Mutants of an antibody Fv modelled against Cas2

The target is the CRISPR-associated endoribonuclease Cas2 from Actinomycetes.

Target sequence: MALTVIVAYDISEDNRRARLAAVLQAYGDRIQKSVFVLSADQPLIDDLHRRARDIIDLDRDSVYFFRQCAPCWESVGVVGQATVAEPQRYWAVF

Starting Fv, with VH and VL each numbered sequentially: VH: QVQLQESGPGLVKPSQTLSLTCSFSGFSLTDTNDAVGWIRQPSGKGLEWLAHIYASGKAFYNPSLKSRLTISKDTSKNQVSLKITSVTAADTAVYFCARAQIDKVAIDSWGQGTLVTVSS VL: DIQMTQSTSSLSASVGDRVTITCRASQSIPDLLNWYQQKPGKAVKLLIYWASRLQSGVPSRFSGSGSGTDYTLTISSLQQEDFATYFCQQGEDDRWTFGQGTKLEIK

The two are predicted to dock like this:
Amino acid sequence: MALTVIVAYDISEDNRRARLAAVLQAYGDRIQKSVFVLSADQPLIDDLHRRARDIIDLDRDSVYFFRQCAPCWESVGVVGQATVAEPQRYWAVF
Amino acid sequence: QVQLQESGPGLVKPSQTLSLTCSFSGFSLTDTNDAVGWIRQPSGKGLEWLAHIYASGKAFYNPSLKSRLTISKDTSKNQVSLKITSVTAADTAVYFCARAQIDKVAIDSWGQGTLVTVSS
Amino acid sequence: DIQMTQSTSSLSASVGDRVTITCRASQSIPDLLNWYQQKPGKAVKLLIYWASRLQSGVPSRFSGSGSGTDYTLTISSLQQEDFATYFCQQGEDDRWTFGQGTKLEIK
């Protein structure tokens, strides 16, 4: 079962930051400069943890994965010019 | 031994829809979330990215053309397809299919290309 | 949108020459800059990724450098088979943005 997952990161070095963003944008949408929203099941979450560890500097960088229940995400509040990303169909095969 | 092969109509009349199919082997979209996409090159000109799609189904389109483009995948057939609507002579080009490896953030395998001519 | 510019459209050189091809981004980009080689009738080949990493099977006479806005591809001793068109490319924001290409011709 896929959950909405918010991935937020703090990576100072441009190469490492862009490489993590490249992985995340293949599964989800950027909602802030360093924040993505994904739809992911547990195997994908585990894979993304592994990829993040391989990319970042474990001593200097951080990545957070926040799992959201469906009603929690459906009630997300937005202020300003940002928009709530639509639920993705990218992992679904038709 | 990754291979990609383009298949297309060769000749298309103006205002019609151009349909292209990329058949690939040596990798599967379901195994690696790499991207397969389309790049074109008009005669004597540079490379123009059109669209690409990941195994996840996430797709990206060249903004200057996005209203005319549709990319899709059929993972069971190892195929990716592109449709371009309302073609004109400006769409005459060699069309390449290519794979981008997500870990390298680079297009590591290209097909040979297929020429499509838009002519009355 | 980021634009990639190769200001030199063609370049003449002789076998054995050191050749440098440049690529400029319209704004600072990460070092995820790639170089490709295109020969007539052949599939395009990836040469360099991450600005300076050599793709497997590519001869060591090819090297890449640069950061920020300015990137270069260098061929340390030009061979007959290196006459081709060279493109830079940046995939930031998940758009495959190419430079215009630089054709390397035999002198």
């Amino acid at each position: 079962m896929a959950l909405t997952v918010i991935v937020a990161y703090d990576i100072s070095e441009d190469n490492r930051r862009a490489r993590l963003a490249a992985v995340l944008q293949a599964y989800g949408d950027r909602i802030q400069k360093s924040v993505f929203v994904l739809s992911a099941d547990q195997p994908l979450i585990d894979d993304l943890h592994r990829r993040a560890r391989d990319i970042i500097d474990l001593d200097r960088d951080s990545v957070y994965f926040f799992r959201q229940c469906a009603p929690c995400w459906e009630s997300v509040g937005v202020v300003g010019q940002a928009t709530v990303a639509e639920p993705q169909r990218y992992w679904a095969v038709f | 031994q990754v291979q990609l092969q383009e298949s297309g109509p060769g000749l298309v009349k103006p205002s019609q829809t151009l349909s292209l199919t990329c058949s690939f082997s040596g990798f599967s979209l379901t195994d690696t979330n790499d991207a397969v996409g389309w790049i074109r090159q008009p005669s004597g000109k540079g490379l123009e990215w059109l669209a690409h799609i990941y195994a996840s189904g996430k797709a990206f389109y060249n903004p200057s053309l996005k209203s005319r483009l549709t990319i899709s995948k059929d993972t069971s057939k190892n195929q990716v397809s592109l449709k371009i609507t309302s073609v004109t002579a400006a769409d005459t080009a060699v069309y390449f299919c290519a794979r981008a490896q997500i870990d390298k953030v680079a297009i590591d395998s290209w097909g040979q290309g297929t020429l499509v001519t838009v002519s009355s | 949108d980021i634009q990639m510019t190769q200001s030199t459209s063609s370049l003449s050189a002789s076998v054995g020459d050191r050749v440098t091809i440049t690529c400029r981004a319209s704004q600072s980009i990460p070092d995820l800059l790639n170089w490709y080689q295109q020969k007539p009738g052949k599939a395009v080949k990836l040469l360099i990724y991450w600005a300076s990493r050599l793709q497997s099977g590519v001869p060591s006479r090819f090297s890449g450098s640069g950061s920020g806005t300015d990137y270069t591809l260098t061929i340390s001793s030009l061979q007959q088979e290196d006459f081709a068109t060279y493109f830079c490319q940046q995939g930031e924001d998940d758009r495959w943005t190419f430079g215009q290409g630089t054709k390397l011709e035999i002198k």

All effects described here are assessed at the interface of computationally predicted structures, and neither structures nor outcomes are measured.

The first mutant is VH K58L. In the starting design, Lys58 of CDR-H2 forms a salt bridge with target Asp29, hydrogen bonds to the backbone of Gly28 and rests against Ala26 and Tyr90. The mutant's predicted grip on the target is far looser than before, and no reliable binding mode emerges. Leucine offers hydrocarbon but neither a charge nor a side-chain donor, which suggests that the lysine's amino group is an important anchor.

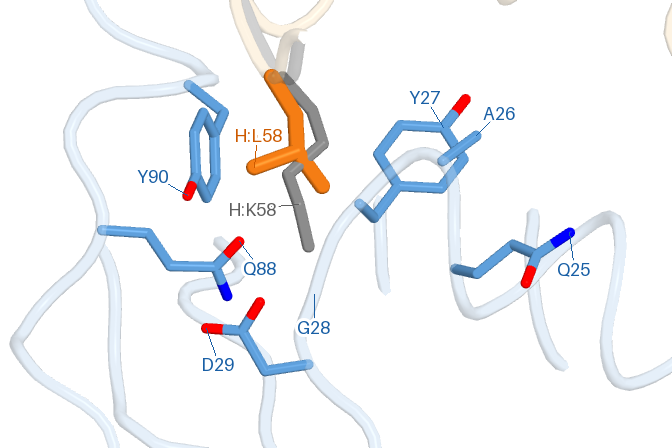
VH K58L is overlaid on the earlier pose near target Gly28, Asp29 and Tyr90, with the old side chain gray, the new one orange and target residues blue. Only one of the repeated predictions is pictured each time, with dashes for its possible hydrogen bonds; the discussion ignores those that don't recur across predictions.

VL D94E lengthens a CDR-L3 aspartate that only grazes target Gln25. The complex is predicted to hold about as tightly as the running best, which remains the starting design. Glu94 makes the same marginal contact, so the extra methylene apparently brings the charge to no new partner.

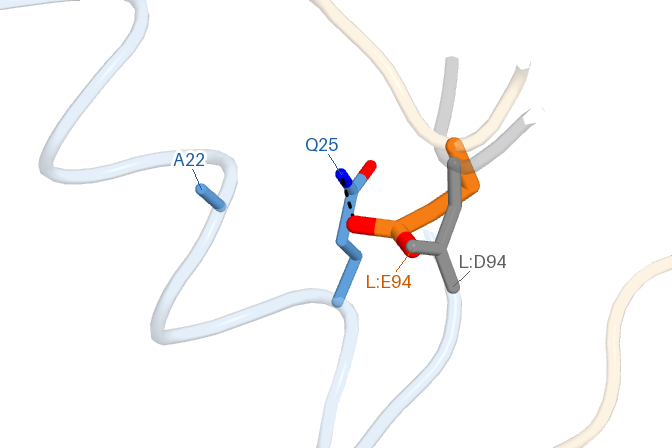
VL D94E is shown beside target Ala22 and Gln25.

VH N33I replaces a CDR-H1 asparagine that lies against target Tyr27. Predicted affinity is essentially maintained, and the mutation is not kept. Ile33 leans on target Arg51 instead, while VH Thr32 takes over at Tyr27. VH Lys58 and VL Asp93 gain hydrogen bonds to target Gln25, and VH Val105 leaves target Ala22. These exchanges seem to cancel out.

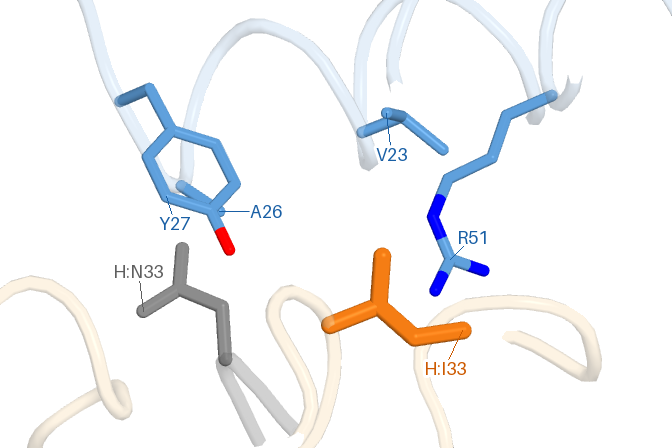
VH N33I is shown with target Tyr27 and Arg51.

VL P30K/L32K/D94R introduces three basic residues. In CDR-L1, Pro30 sits against target Asp14 and Ala18, and Leu32 against Ala18 and Arg19, while VL Asp94 skims target Gln25. Predicted binding drops sharply, leaving no dependable pose. Lysines probably suit this nonpolar packing poorly and may repel target Arg19, although no single mutation can be blamed.

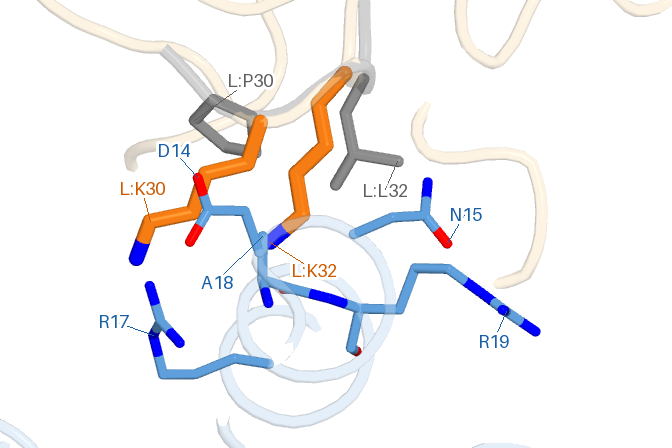
VL P30K/L32K is overlaid on the earlier pose beside target Asp14, Ala18 and Arg19.

VH S56G removes a CDR-H2 side chain. Ser56 hydrogen bonds to the backbone of target Ala26, contacts Tyr27 and Tyr90, and shares a main-chain hydrogen bond with Trp91. The modelled grip is neither clearly tighter nor looser, so serine stays. Gly56 only brushes target Tyr90 and Trp91, but VH Thr32 replaces VH Asn33 against target Tyr27 and gains hydrogen bonds to Tyr27 and Asp47. This adjustment in CDR-H1 may offset the lost serine contacts.

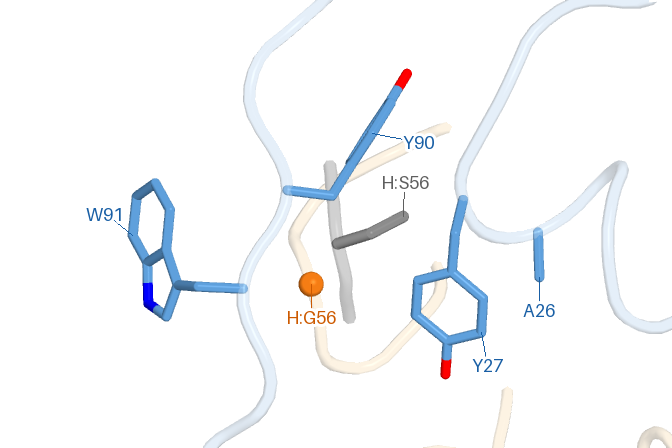
VH S56G is shown among target Ala26, Tyr27, Tyr90 and Trp91.

VH N33D/S56R/D103G alters all three VH loops: Asn33 against target Tyr27, Ser56 among target Ala26 and the nearby aromatics, and Asp103, which just reaches target Arg51. The complex is predicted to hold far less tightly than the running best, and its geometry is uncertain. Arginine may crowd the serine site, and glycine may loosen CDR-H3, but the effects cannot be separated.

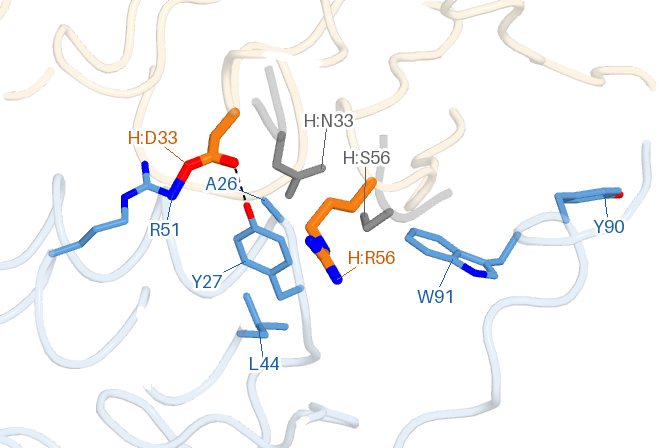
VH N33D/S56R is shown with target Tyr27, Arg51, Tyr90 and Trp91.

VL L32W enlarges the leucine that meets target Ala18 and Arg19. Predicted affinity decreases greatly, and the Fv cannot be placed with confidence. Because tryptophan is also hydrophobic, size or shape is the likely problem: the indole may not fit against this target helix.

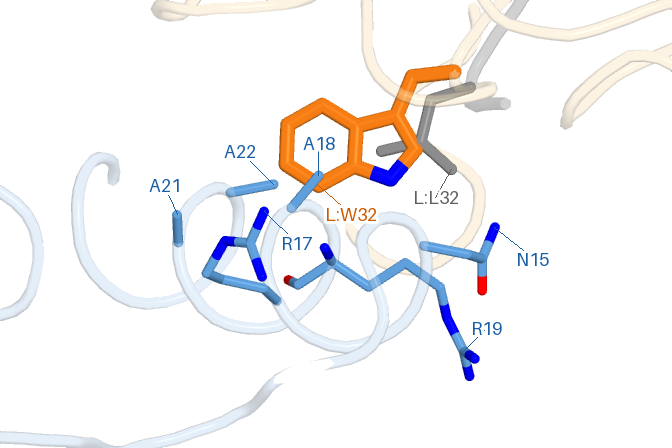
VL L32W is overlaid on the earlier pose near target Asn15, Ala18 and Arg19.

The next mutant combines VH Y54F/I102H with VL D93E. VH Tyr54 contacts target Ala26, VH Ile102 covers target Ala22 and Val23, and VL Asp93 lightly touches target Gln25. Computed binding falls steeply, with no trustworthy contacts to inspect. A polar histidine on an alanine and valine patch is a plausible cause, though the two more conservative mutations may contribute.

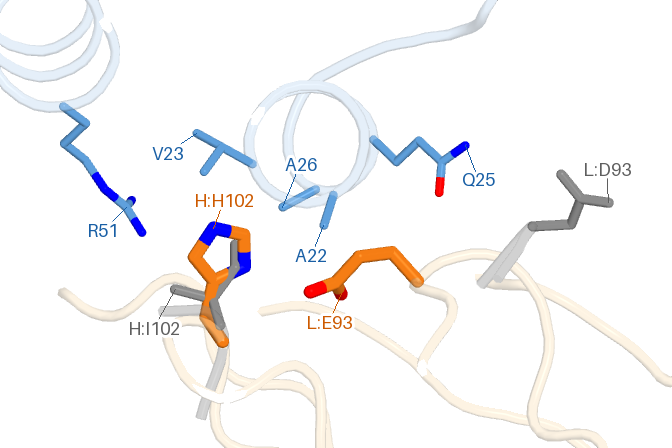
VH I102H and VL D93E are shown with target Ala22, Val23 and Gln25.

VH K58S/F60S with VL D31T changes the lysine paired with target Asp29 and two peripheral residues, VH Phe60 near target Gln25 and VL Asp31 near target Asn15. The expected grip is much looser than before, and no convincing pose results. Like leucine, serine at VH position 58 cannot form the salt bridge, which could explain the loss without excluding a role for the other mutations.

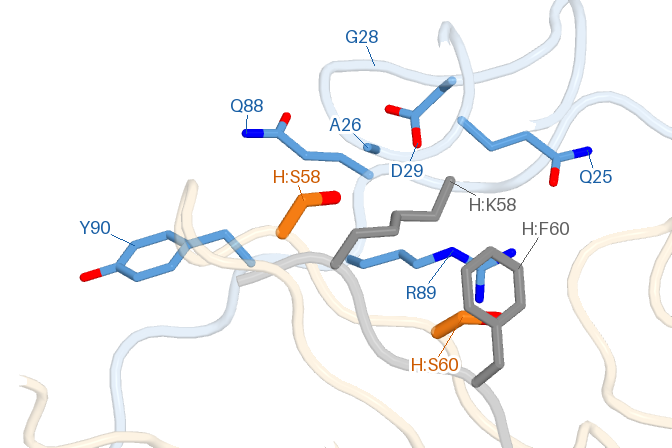
VH K58S/F60S is shown with target Gln25, Asp29 and Tyr90.

VH S56W/G57M with VL D93S replaces the serine bonded to target Ala26, a glycine at the edge of target Tyr90 and an aspartate at the edge of target Gln25. The complex is predicted to hold less tightly than the running best. Trp56 contacts target Tyr27, Tyr90, Trp91 and Ala92 and keeps the main-chain bond to Trp91, but loses the bond to Ala26. Met57 hardly engages, and Ser93 settles against target Ala22 and Gln25. VH Asn33 trades target Tyr27 for a hydrogen bond to Arg51, and VH Lys58 bonds to the target Gln25 backbone. The broader contacts do not explain the decline; accommodating the bulk may carry a cost.

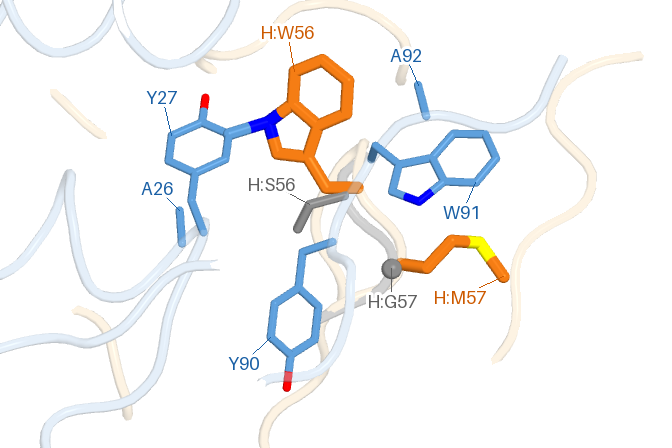
VH S56W/G57M is shown with target Tyr27, Tyr90, Trp91 and Ala92.

VH S56D puts a carboxylate in place of the hydroxyl that bonds to the target Ala26 backbone. Modelled affinity decreases greatly, and the binding mode is unresolved. Aspartate cannot donate that hydrogen bond, and burying its charge among aromatic rings is probably costly.

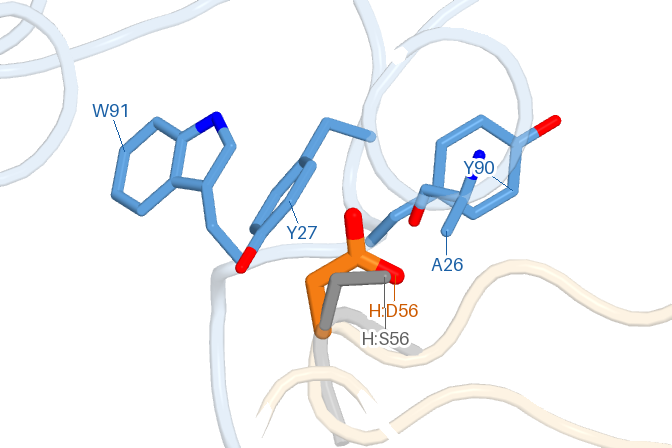
VH S56D is overlaid on the earlier pose among target Ala26, Tyr27, Tyr90 and Trp91.

VH S56N places a neutral amide at the same site, where serine meets target Ala26, Tyr27, Tyr90 and Trp91. Predicted binding again drops sharply, without a reliable pose, so charge alone cannot explain this position. Since glycine is tolerated, the site probably favors small residues. The tryptophan-containing mutant may suffer less because aromatic packing or its accompanying mutations partly compensate.

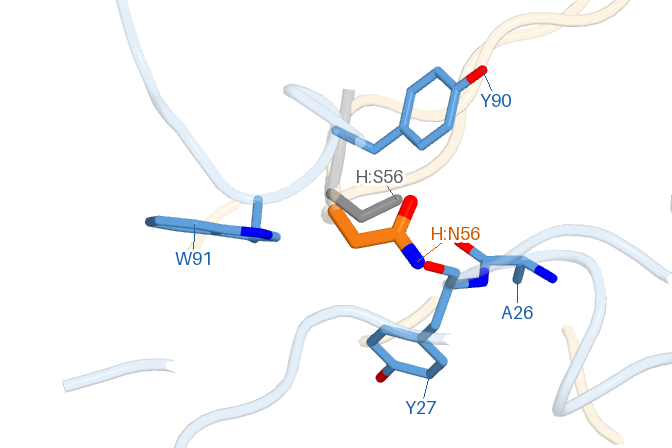
VH S56N is overlaid on the earlier pose near target Ala26, Tyr27, Tyr90 and Trp91.

VH D103E with VL P30L/L32N extends the aspartate near target Arg51 and replaces both CDR-L1 residues that rest on target Asp14, Ala18 and Arg19. The computed grip is far looser than before, and no credible arrangement is found. Together with the lysine and tryptophan mutants, this is consistent with VL position 32 needing a medium-sized aliphatic residue, although losing the rigid proline or lengthening the acid may also matter.

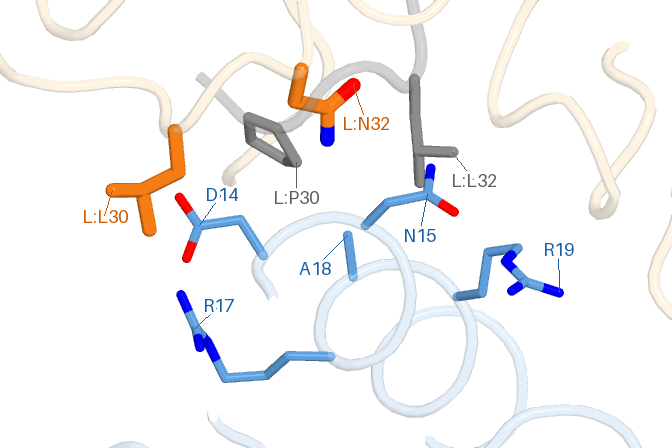
VL P30L/L32N is shown with target Asp14, Ala18 and Arg19.

VH A106L enlarges a CDR-H3 alanine that has no persistent contact with the target. The complex is predicted to hold more tightly than the running best, and A106L is carried forward. Leu106 also stays off the target. However, VH Thr32 now lies against target Tyr27 and Asp47 and hydrogen bonds to the latter, while VH Asn33, Lys58 and Val105 give up packing with target Tyr27, Ala26 and Ala22, respectively. The benefit appears indirect, perhaps through packing within the Fv that repositions its loops.

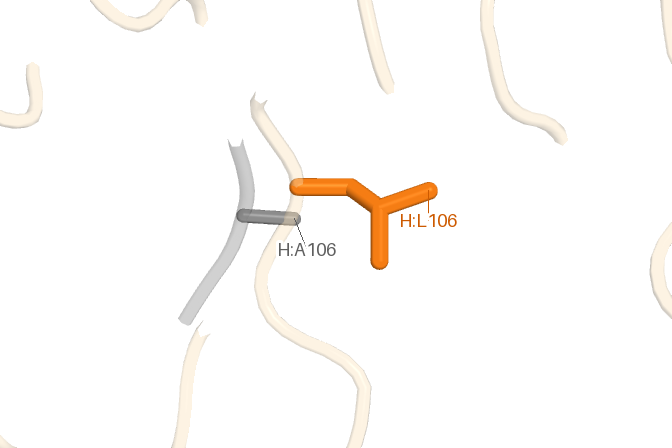
VH A106L is shown with no target residue close enough to draw.

On this background, VH N33Y is combined with VL G91E/D94G. VH Asn33 now touches and hydrogen bonds to target Arg51, whereas neither CDR-L3 residue makes a lasting contact. Predicted binding rises, and all three mutations join the running best. Tyr33 lies against target Arg51, Glu91 hydrogen bonds to target Gln25, and Gly94 grazes that glutamine. VH Asp103 gains a salt bridge with target Arg51 and contact with Val23. VH Thr32 adds a backbone hydrogen bond with target Tyr27 but loses its packing with Asp47, and VH Ile102 leaves target Ala22. Better engagement of Arg51 and Gln25 plausibly explains the gain, which belongs to the set as a whole.

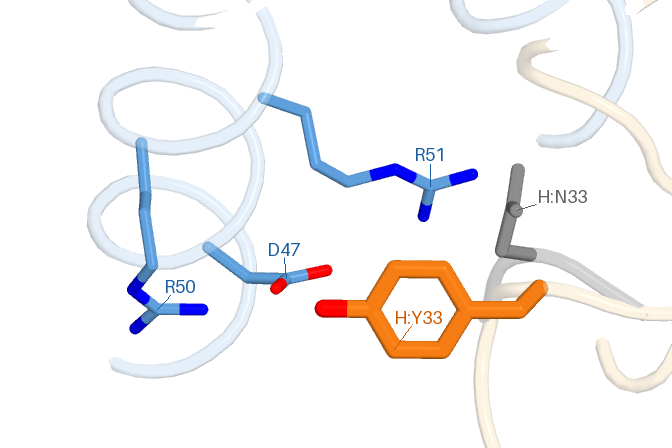
VH N33Y is shown with target Asp47, Arg50 and Arg51.

VH D34Y replaces a CDR-H1 aspartate that has no stable partner on the target. Predicted affinity increases, and the mutant becomes the running best. Tyr34 has no such partner either, but VH Asp103 now reaches target Ile55, and VL Asp31 gains a backbone hydrogen bond with target Asn15. Exchanging a charge for an aromatic ring may support the loops from within, though the contacts do not establish a mechanism.

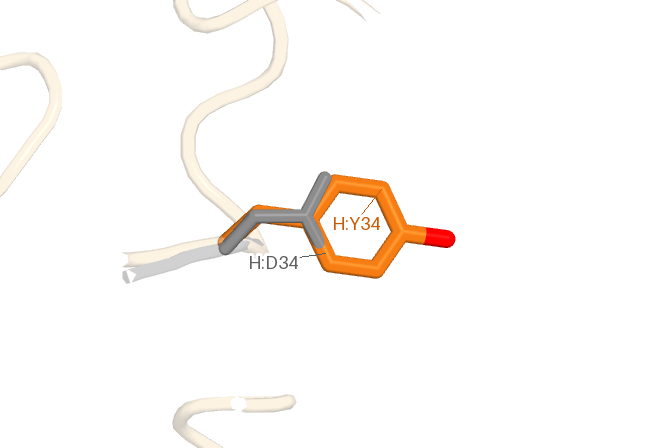
VH D34Y is shown with no target residue within drawing range.

VH A55L enlarges a CDR-H2 alanine that does not consistently touch the target. Modelled binding stays about level, and the mutation is not retained. Leu55 finds no lasting contact, and VH Ser56 loses its packing against target Tyr90. The added hydrocarbon appears to contribute little.

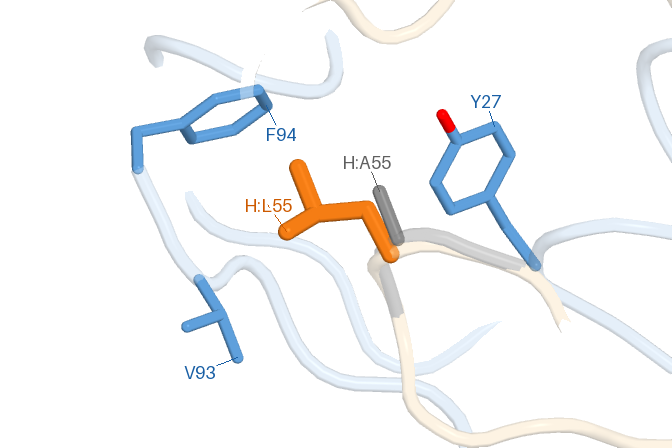
VH A55L is shown with target Tyr27, Val93 and Phe94.

The best design overall carries VH N33Y/D34Y/A106L and VL G91E/D94G. It has a confidently modelled interface and is predicted to bind far better than the starting Fv.

Best design: VH: QVQLQESGPGLVKPSQTLSLTCSFSGFSLTDTYYAVGWIRQPSGKGLEWLAHIYASGKAFYNPSLKSRLTISKDTSKNQVSLKITSVTAADTAVYFCARAQIDKVLIDSWGQGTLVTVSS VL: DIQMTQSTSSLSASVGDRVTITCRASQSIPDLLNWYQQKPGKAVKLLIYWASRLQSGVPSRFSGSGSGTDYTLTISSLQQEDFATYFCQQEEDGRWTFGQGTKLEIK

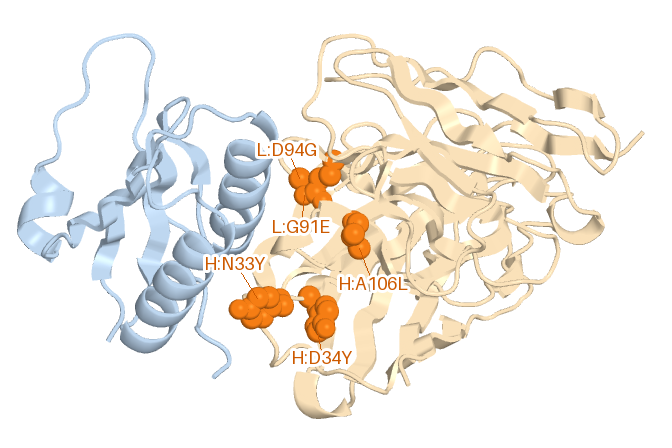
The whole final complex shows the target in pale blue, the Fv in pale orange and side chains that differ from the start as orange spheres.

The predictions favor a binder that combines compact nonpolar packing on the target's helical surface with well-placed polar anchors. VL Pro30, Leu32 and Trp50, together with VH Val105, cover target Asp14, Asn15, Ala18 and Arg19, while VH Ile102 and Tyr54 cover target Val23 and Ala26. VH position 58 favors lysine, which reaches target Asp29 and the nearby backbone, and VH position 56 favors a residue as small as serine or glycine. Target Arg51 is met by an aromatic ring at VH 33, an acid at VH 103 and hydrogen bonds from VH Thr32, which also engages target Asp47. In CDR-L3, Glu91 and the Gly94 backbone bond to target Gln25, and Asp93 pairs with target Arg30. Away from direct contact, tyrosine at VH 34 and leucine at VH 106 each improve predicted binding.

The predictions disfavor removing VH Lys58, placing aspartate or asparagine at VH 56, and putting tryptophan at VL 32. Bulky residues at VH 56, histidine at VH 102 and basic or polar replacements for the CDR-L1 packing residues also look unfavorable, although that evidence comes only from combined mutations.